# A nanobody against a DUF3224 protein

The target is a DUF3224 domain-containing protein from Pseudonocardiaceae. Its site spans several strands bearing aromatic and aliphatic side chains, together with loops that carry acidic residues and a histidine.

Target sequence, possibly one domain of the protein: MESKFTITRWDETATGEFDRVQVGKAFTGVLEGTSTAELTTCQPVEGSAGYVAIEKFEGRLDGREGTFVFQHAATISPAGPAFYGVIIPDSGTGELTGISGTVKMEHELITLDYTLD

Starting binder, a nanobody of 124 residues: EVQLVESGGGVVQPGGSLRLSCAASGFTFKGAFMYWYRQAAGIERELIASILPLGFTDYADSVKGRFTISRDNSENTMYLQMNSLRAEDTGLYYCVKKDPGPTADADPDDYDHWGQGTLVTVSS

Computed backbone of the complex, before any changes:
Amino acid sequence: MESKFTITRWDETATGEFDRVQVGKAFTGVLEGTSTAELTTCQPVEGSAGYVAIEKFEGRLDGREGTFVFQHAATISPAGPAFYGVIIPDSGTGELTGISGTVKMEHELITLDYTLD
Amino acid sequence: EVQLVESGGGVVQPGGSLRLSCAASGFTFKGAFMYWYRQAAGIERELIASILPLGFTDYADSVKGRFTISRDNSENTMYLQMNSLRAEDTGLYYCVKKDPGPTADADPDDYDHWGQGTLVTVSS
């Protein structure tokens, strides 16, 4: 399943070697709602970067209302991006209780492969 | 104040290449959401490429595989490398900086900063 999003917040705090970024997102489509994410990022040279993130979604997924949390990471390089993401166990609330699955976070697109129970 | 100055436009034969530049000032370039739009005569502006912080990129289907967006944060400059140019690529090319809006419903025009554009003409 795919859902589009826009970034509504990008608050960066430089700490020297790594940056901390607080990110807000708004989702339309299969996901309807918002998220907040905490990123730790590293960009050693132009065109090469990586991040790790914890992100909480609030809203509706396929019409089911609730929240869930996922972790994700990516690298960016001339060889192309690599992505990783999973829903954190037992993070679902409301109608999303028991959610599990994988997440691929791309440029303004989330791909979600989930199950309930 | 935000300033965006495009350059590198010109006249080129089909199949040719051009490299556009956007010199930016008045903001922290490294964290900026940067975009290339184009506008052909009588048509709405078209988003053709984007580059976000950390270097995430995306492209319109019409240019994917032919155009490459990049940024040089040390020079506060965004680039668009245009290869295999076609007549339909003719238009005015704009450098755009977008600020994140406070909500998904915010009017995007309130947060957009546009350059003056650079003209690309592809003619045989």
């Amino acid at each position: 399943m795919e859902s589009k999003f826009t970034i509504t917040r990008w608050d960066e705090t430089a700490t020297g070697e790594f940056d901390r970024v607080q990110v807000g997102k708004a989702f339309t489509g299969v996901l309807e709602g918002t998220s907040t994410a905490e990123l730790t990022t590293c960009q050693p040279v132009e065109g090469s970067a990586g991040y790790v993130a914890i992100e909480k979604f609030e809203g509706r997924l396929d019409g089911r209302e609730g929240t869930f949390v996922f972790q994700h990471a990516a690298t960016i390089s001339p060889a192309g991006p690599a992505f990783y993401g999973v829903i954190i166990p037992d993070s679902g609330t409301g109608e999303l209780t028991g959610i599990s699955g994988t997440v691929k976070m791309e440029h303004e697109l989330i791909t979600l492969d989930y199950t309930l129970d | 104040e935000v300033q965006l100055v495009e350059s590198g436009g010109g006249v080129v034969q089909p199949g040719g290449s051009l490299r556009l530049s956007c010199a930016a000032s008045g903001f922290t370039f490294k964290g900026a959401f940067m975009y290339w739009y184009r506008q052909a005569a009588g048509i709405e502006r078209e988003l053709i490429a984007s580059i976000l912080p950390l270097g995430f990129t995306d492209y319109a289907d019409s240019v994917k595989g032919r155009f490459t967006i990049s940024r040089d944060n040390s020079e506060n400059t965004m680039y668009l490398q245009m290869n295999s140019l076609r007549a339909e690529d003719t238009g005015l090319y704009y450098c755009v900086k977008k600020d994140p809006g406070p909500t998904a419903d915010a009017d995007p025009d309130d947060y957009d900063h546009w350059g003056q554009g650079t003209l690309v003409t592809v003619s045989s």

All structures and binding outcomes here are computational estimates, and none has been measured. Numbering is sequential along each chain and follows no antibody scheme.

At the start, the binder's CDR1 loop lies against target Ile7, Trp10, Glu12 and Asp19. CDR2 reaches across target Trp10, Tyr51 and His107, while CDR3 touches target Thr8. Each trial mutates the current lead, the best binder so far, and is compared with it.

## CDR2 and the target's Glu46 loop

Given Gly55Tyr, the binder is predicted to bind better. The glycine only grazes target Ile76, whereas the tyrosine lies along the target from Glu46 to Ala49, hydrogen bonding to Glu46 and the backbone of Gly47. A broad ring with a polar tip plausibly suits this stretch of small residues and accessible backbone. Binder Leu54 also gains contact with target Trp10, and binder Ser74 forms a backbone hydrogen bond with target Glu46, against which binder Asn73 no longer packs. This variant becomes the current lead.

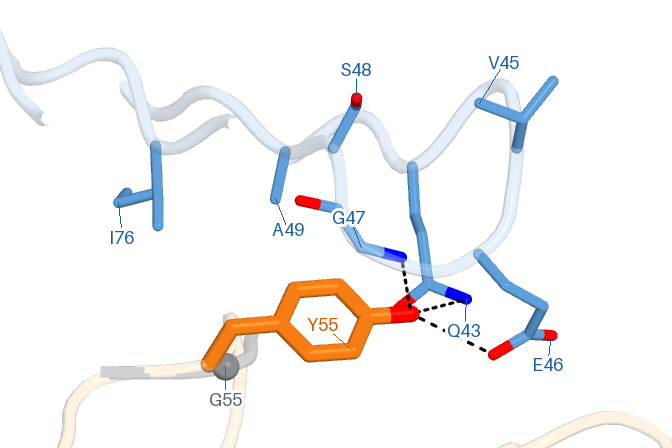
Gly55Tyr beside target Glu46, Gly47, Ser48 and Ala49, with the old side chain gray, the new one orange and target residues blue. Here and below, any dashes link polar atoms that lie close in one sampled model; some don't hold up in repeat predictions, and the text doesn't count them.

## Around target Ile7 and His107

The variant with Ala32Ser, Leu52Ile and Lys98Arg about matches the current lead in predicted affinity. Isoleucine rests on target His107 as leucine does, and binder positions 32 and 98 make no lasting target contact before or after. The mutations are set aside.

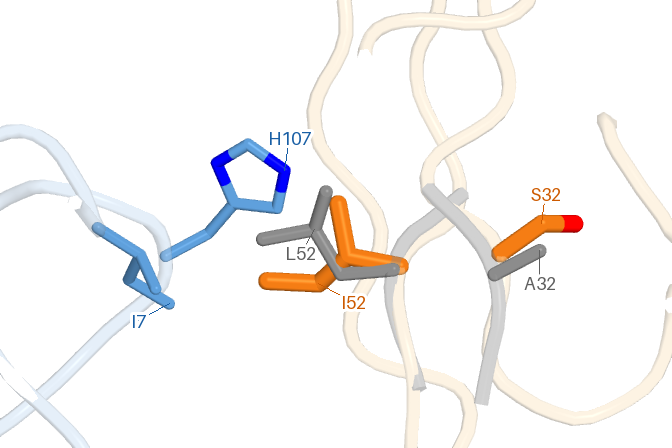
Leu52Ile and Ala32Ser, with target Ile7 and His107.

For Phe33Glu, the predicted outcome is a loss of affinity. The phenylalanine lies against target Ile7 and Trp10. Glutamate contacts target Thr6 and Ile7 and hydrogen bonds to the Ile7 backbone, but leaves Trp10 and brings its charge near target Glu108. Among other shifts, binder Tyr35 gains a hydrogen bond to that Glu108, and binder Lys30 loses its salt bridge to target Asp19. Lost aromatic packing and charge repulsion probably outweigh the gains, and the lead keeps Phe33.

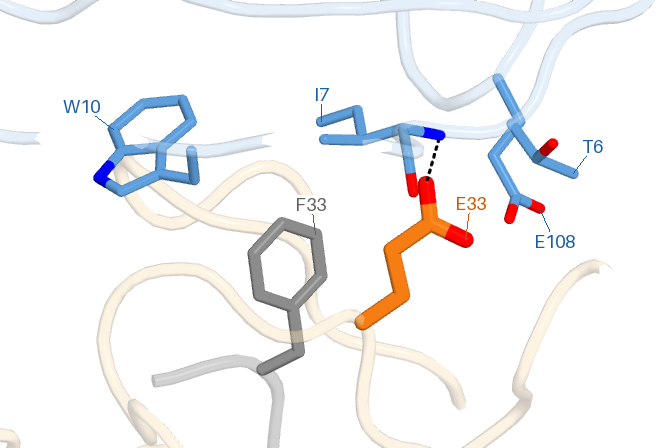
Phe33Glu among target Thr6, Ile7, Trp10 and Glu108.

Swapped into the current lead, Ser50Lys, Leu52Gly and Thr57Val impair modelled binding. The serine's hydrogen bond to target His107 gives way to a lysine that lies against this histidine, bonds to its backbone and pairs with target Glu108. However, glycine scarcely reaches the histidine, valine makes no stable contact, and binder Phe56 and Asp58 lose their hold on it. The new salt bridge seems not to repay the lost packing, and the lead stands.

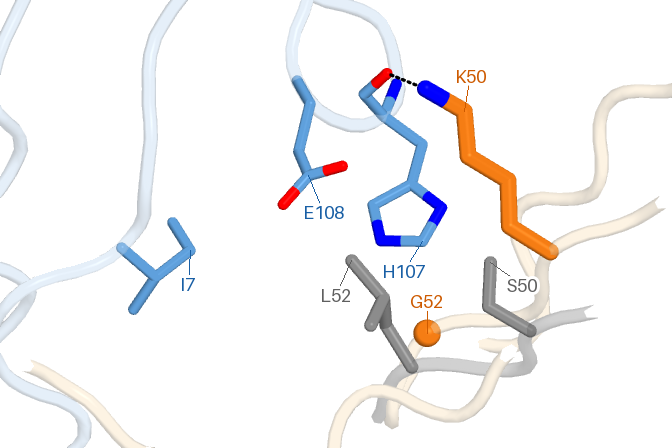
Ser50Lys and Leu52Gly, with target Ile7, His107 and Glu108.

## The Trp10 and Tyr51 face and its surroundings

Together, Phe33Met, Leu54Met and Tyr55Thr are expected to weaken binding greatly. The original residues cover target Ile7, Trp10, Tyr51 and the Glu46 loop. The variant cannot be placed reliably on the target, so its contacts are unknown. Removing both rings may be costly, but no single mutation can be blamed, and none is kept.

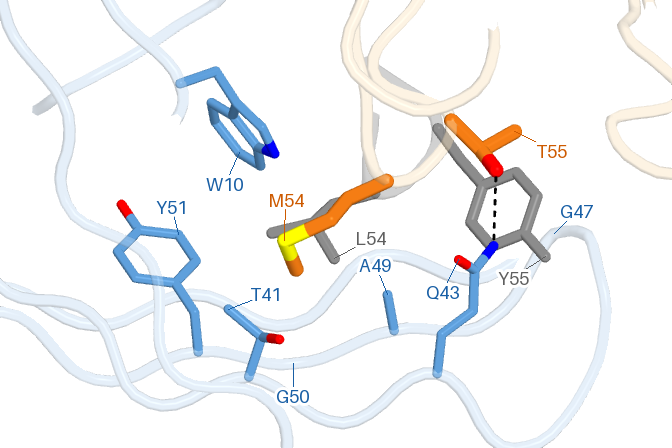
Leu54Met and Tyr55Thr, with target Trp10, Thr41, Ala49 and Tyr51.

Carrying Pro53Arg, Tyr55Thr and Pro102Ala, the binder is severely impaired in predicted binding. In the lead, which stays, Pro53 sits on target Trp10, Tyr55 lines the target's Glu46 loop and Pro102 brushes target Thr8. No dependable arrangement emerges for the variant. A long, charged arginine may fit poorly in the proline's place, although its effect is not isolated.

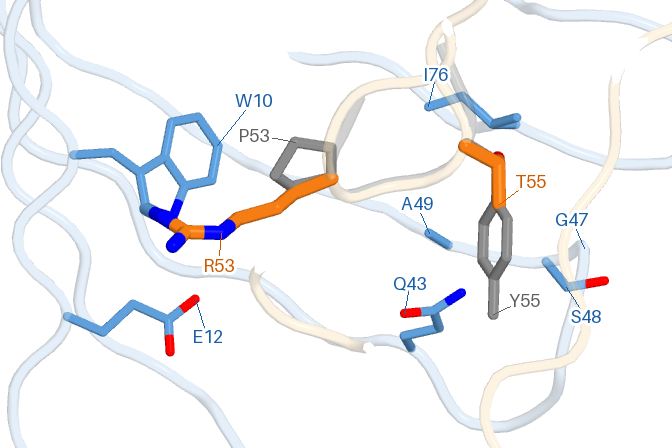
Tyr55Thr and Pro53Arg, with target Trp10, Glu12, Gly47 and Ser48.

If the binder receives Lys30Pro, Leu52Phe and Pro102Leu, it is predicted to bind far worse. Proline cannot reproduce the lysine's salt bridges to target Glu12 and Asp19, and the other mutations add bulk near target His107 and Thr8. Any of these could matter, since the variant's position on the target is uncertain. All are discarded.

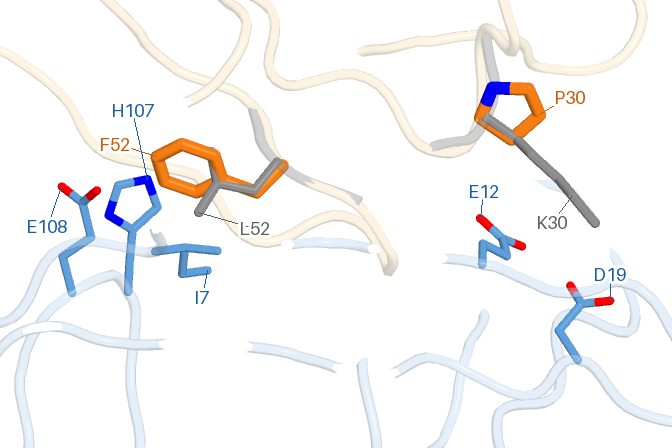
Lys30Pro and Leu52Phe laid onto the earlier design's pose, with target Glu12, Asp19 and His107.

The variant combining Gly31Tyr, Phe33Leu and Leu54His falls far below the current lead in computed affinity. It puts a large ring where glycine skims target Trp10 and Glu12, removes the ring beside target Ile7, and makes the side chain facing target Ala49 and Tyr51 more polar. Crowding and poorer hydrophobic contact are possible causes, but there is no trustworthy complex to confirm them.

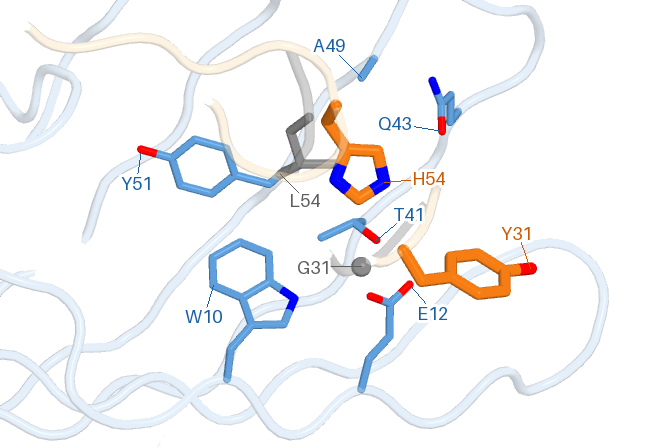
Leu54His and Gly31Tyr, with target Trp10, Glu12, Ala49 and Tyr51.

For Phe33Tyr alone, the prediction is a large loss of affinity. Only a hydroxyl is added to the ring that meets target Ile7 and Trp10, yet the binder no longer settles convincingly on the site. The hydroxyl may lack room or a partner. Taken with the glutamate result, this suggests a preference for a nonpolar ring, and Phe33 stays in the lead.

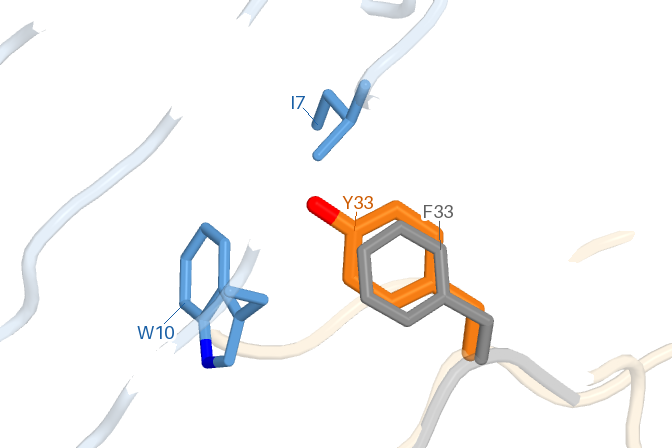
Phe33Tyr laid onto the earlier design's pose, beside target Ile7 and Trp10.

Introduced into the current lead, Ala104Leu leaves predicted binding about the same. This CDR3 alanine has no persistent target contact, and leucine only brushes target Thr6, probably burying too little surface to matter. It is not retained.

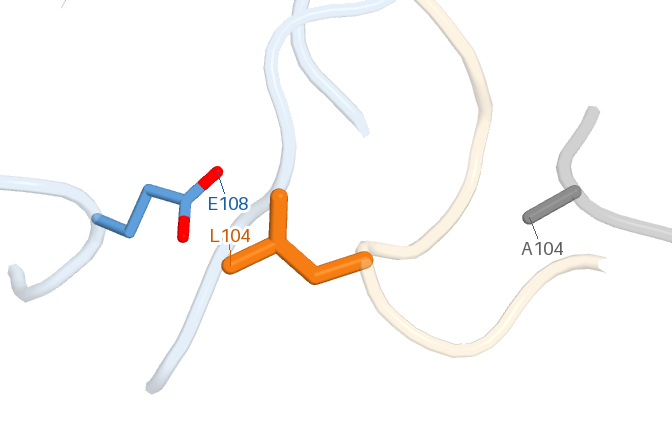
Ala104Leu, with the old binder laid onto the new pose and target Glu108 drawn.

## CDR2 across the site

The combination of Leu52Gln, Pro53Tyr and Pro102Leu is expected to weaken binding sharply. It replaces nonpolar contacts on target His107 and Trp10 with an amide and a bulky ring, and removes the proline near target Thr8. Loop shape as well as packing may suffer, but the modelled complex is too uncertain to tell. The lead is unchanged.

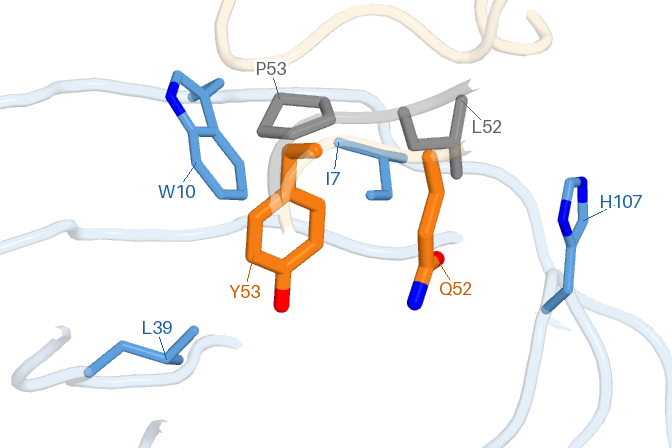
Pro53Tyr and Leu52Gln, with target Ile7, Trp10, Leu39 and His107.

With Leu52Asn, Leu54Met and Tyr55Arg, the binder is computed to be far weaker than the current lead. The lead's Leu52 meets target His107, its Leu54 nestles among target Trp10, Thr41, Ala49 and Tyr51, and its Tyr55 follows the adjoining target loop. More polar or flexible replacements may fit these surfaces poorly, though their contacts cannot be assigned.

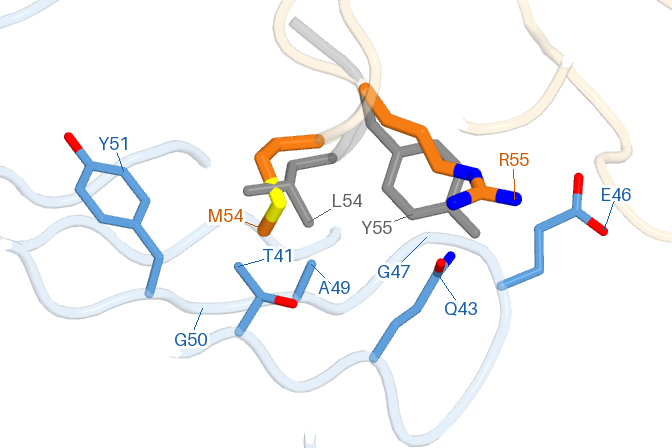
Leu54Met and Tyr55Arg, with target Thr41, Glu46, Ala49 and Tyr51.

Given Leu54Val, Phe56Leu and Asp58Thr, the binder is predicted to bind much worse. In the lead, Phe56 touches target Tyr51, Ile76 and His107, and Asp58 also leans on that histidine. Smaller side chains at binder positions 54 and 56 could leave the hydrophobic surface underfilled, but no reliable placement supports this reading. The original residues stay.

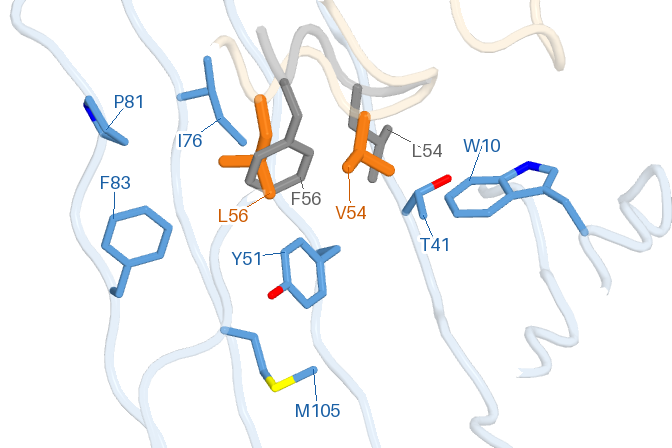
Leu54Val and Phe56Leu, with target Trp10, Tyr51, Ile76 and Phe83.

The single variant Leu52Ile is about level with the current lead in predicted affinity. Either isomer packs against target His107, suggesting that branching matters little here. Binder Pro100 gains contact with target Arg9, while binder Asp58 comes near the like charge of target Glu108. The lead keeps leucine.

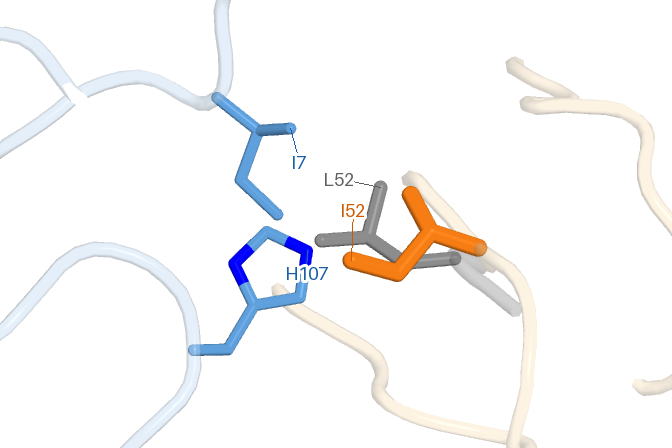
Leu52Ile beside target Ile7 and His107.

## CDR3 and the target's Thr6 to Thr8 strand

For Ala32Ser, Lys98Arg and Gly101Pro together, the predicted outcome is a gain of affinity. The glycine only skims target Ile7 and Thr8, whereas proline rests against target Thr6 and may also stiffen CDR3. Binder positions 32 and 98 still make no lasting target contact, and their mutations bring no gain in the earlier trial with Leu52Ile. Proline is therefore the likeliest contributor, although it is not tested alone. All three mutations enter the current lead.

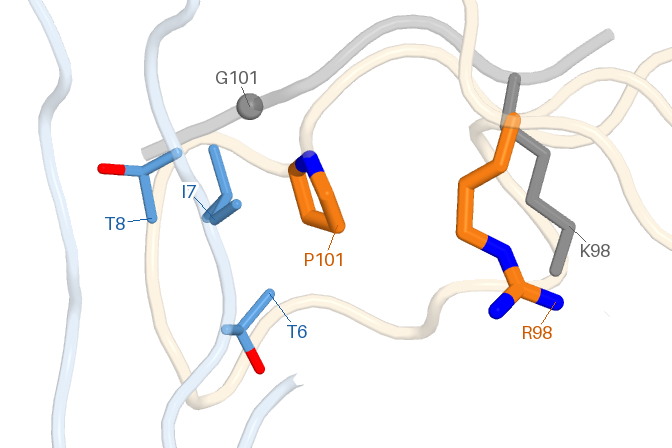
Gly101Pro and Lys98Arg, with target Thr6, Ile7 and Thr8.

Placed in this new lead, Pro102Leu greatly impairs modelled binding and is dropped. Proline has only a glancing contact with target Thr8 and leucine has no stable one, so contacts do not explain so large a loss. The proline may support the shape of CDR3, which would also fit the poor predictions for earlier combinations containing Pro102Leu or Pro102Ala.

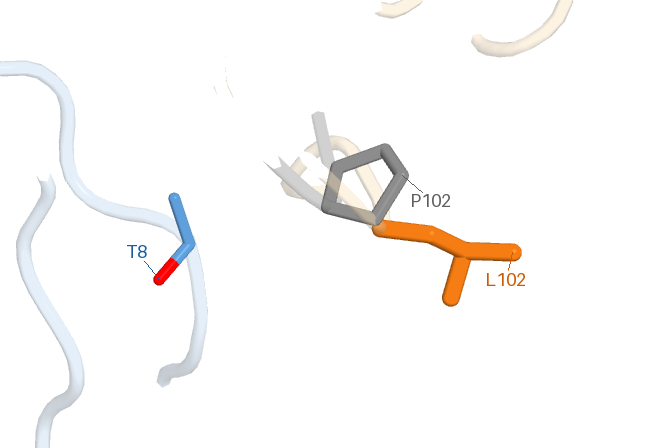
Pro102Leu, with target Thr8.

## CDR1 and target Glu12

Jointly, Thr28Lys, Leu52Ile and Pro108Glu are expected to leave binding much as it is. Unlike the threonine, the lysine just reaches target Glu12. Isoleucine preserves the contact with target His107, and binder position 108 has no steady partner in either form. None is carried forward.

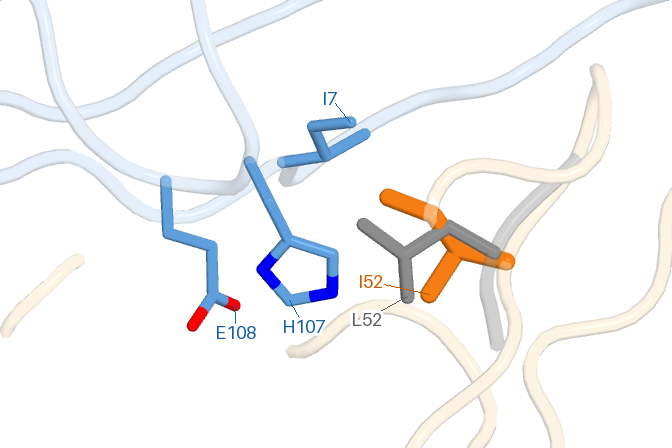
Leu52Ile, with target Ile7, His107 and Glu108.

Carrying Thr28Lys alone, the binder is essentially unchanged in predicted binding. Here lysine forms a salt bridge with target Glu12, where threonine makes no lasting contact. The pair may add little because binder Lys30 already engages that glutamate, or because both charges must shed water to meet. The lead keeps threonine.

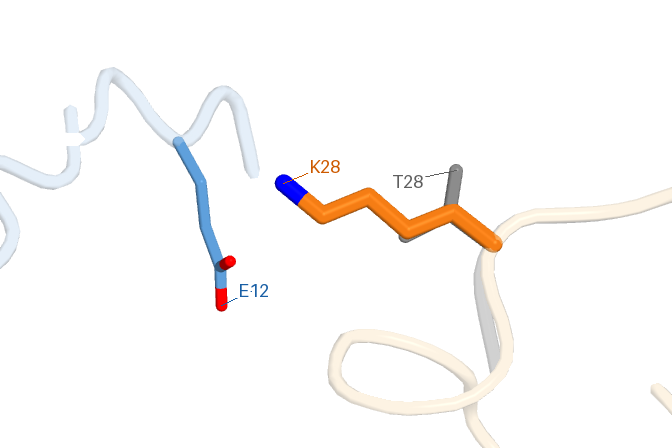
Thr28Lys beside target Glu12.

## The interface as a whole

The best design carries Ala32Ser, Gly55Tyr, Lys98Arg and Gly101Pro. It is predicted to bind far better than the starting nanobody, and its interface is modelled with moderate confidence.

Final sequence: EVQLVESGGGVVQPGGSLRLSCAASGFTFKGSFMYWYRQAAGIERELIASILPLYFTDYADSVKGRFTISRDNSENTMYLQMNSLRAEDTGLYYCVKRDPPPTADADPDDYDHWGQGTLVTVSS

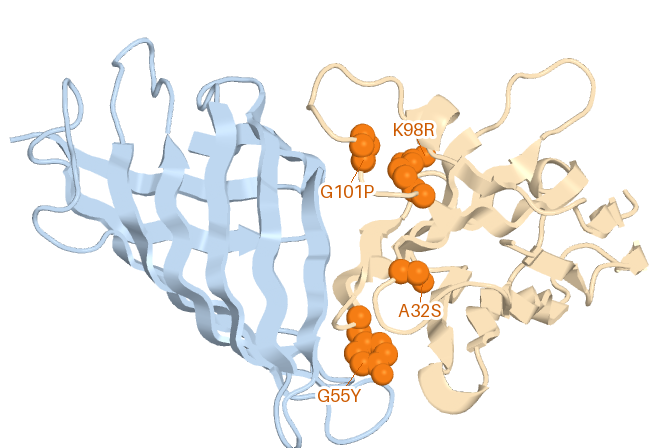
The final complex, with the target pale blue, the binder pale orange and side chains that differ from the start as orange spheres.

The predictions favor a closely fitted hydrophobic center: binder Phe33 on target Ile7 and Trp10, a compact Pro53 on that same tryptophan, and binder Leu54 and Phe56 around target Tyr51. Of these, only Phe33 is tested alone. Around the center, they favor a binder tyrosine at 55 to cover and hydrogen bond to the target's Glu46 loop, leucine or isoleucine at binder position 52 against target His107, and prolines at binder positions 101 and 102 beside target Thr6 and Thr8. Binder Lys30 supplies a positive charge for target Glu12 and Asp19, though its contribution is not isolated.

The predictions argue against glutamate or tyrosine at binder position 33, against replacing binder Pro102, and against changing several CDR2 packing residues at once. Added salt bridges bring no predicted gain in these trials, and appear to be a poor exchange for existing nonpolar contact.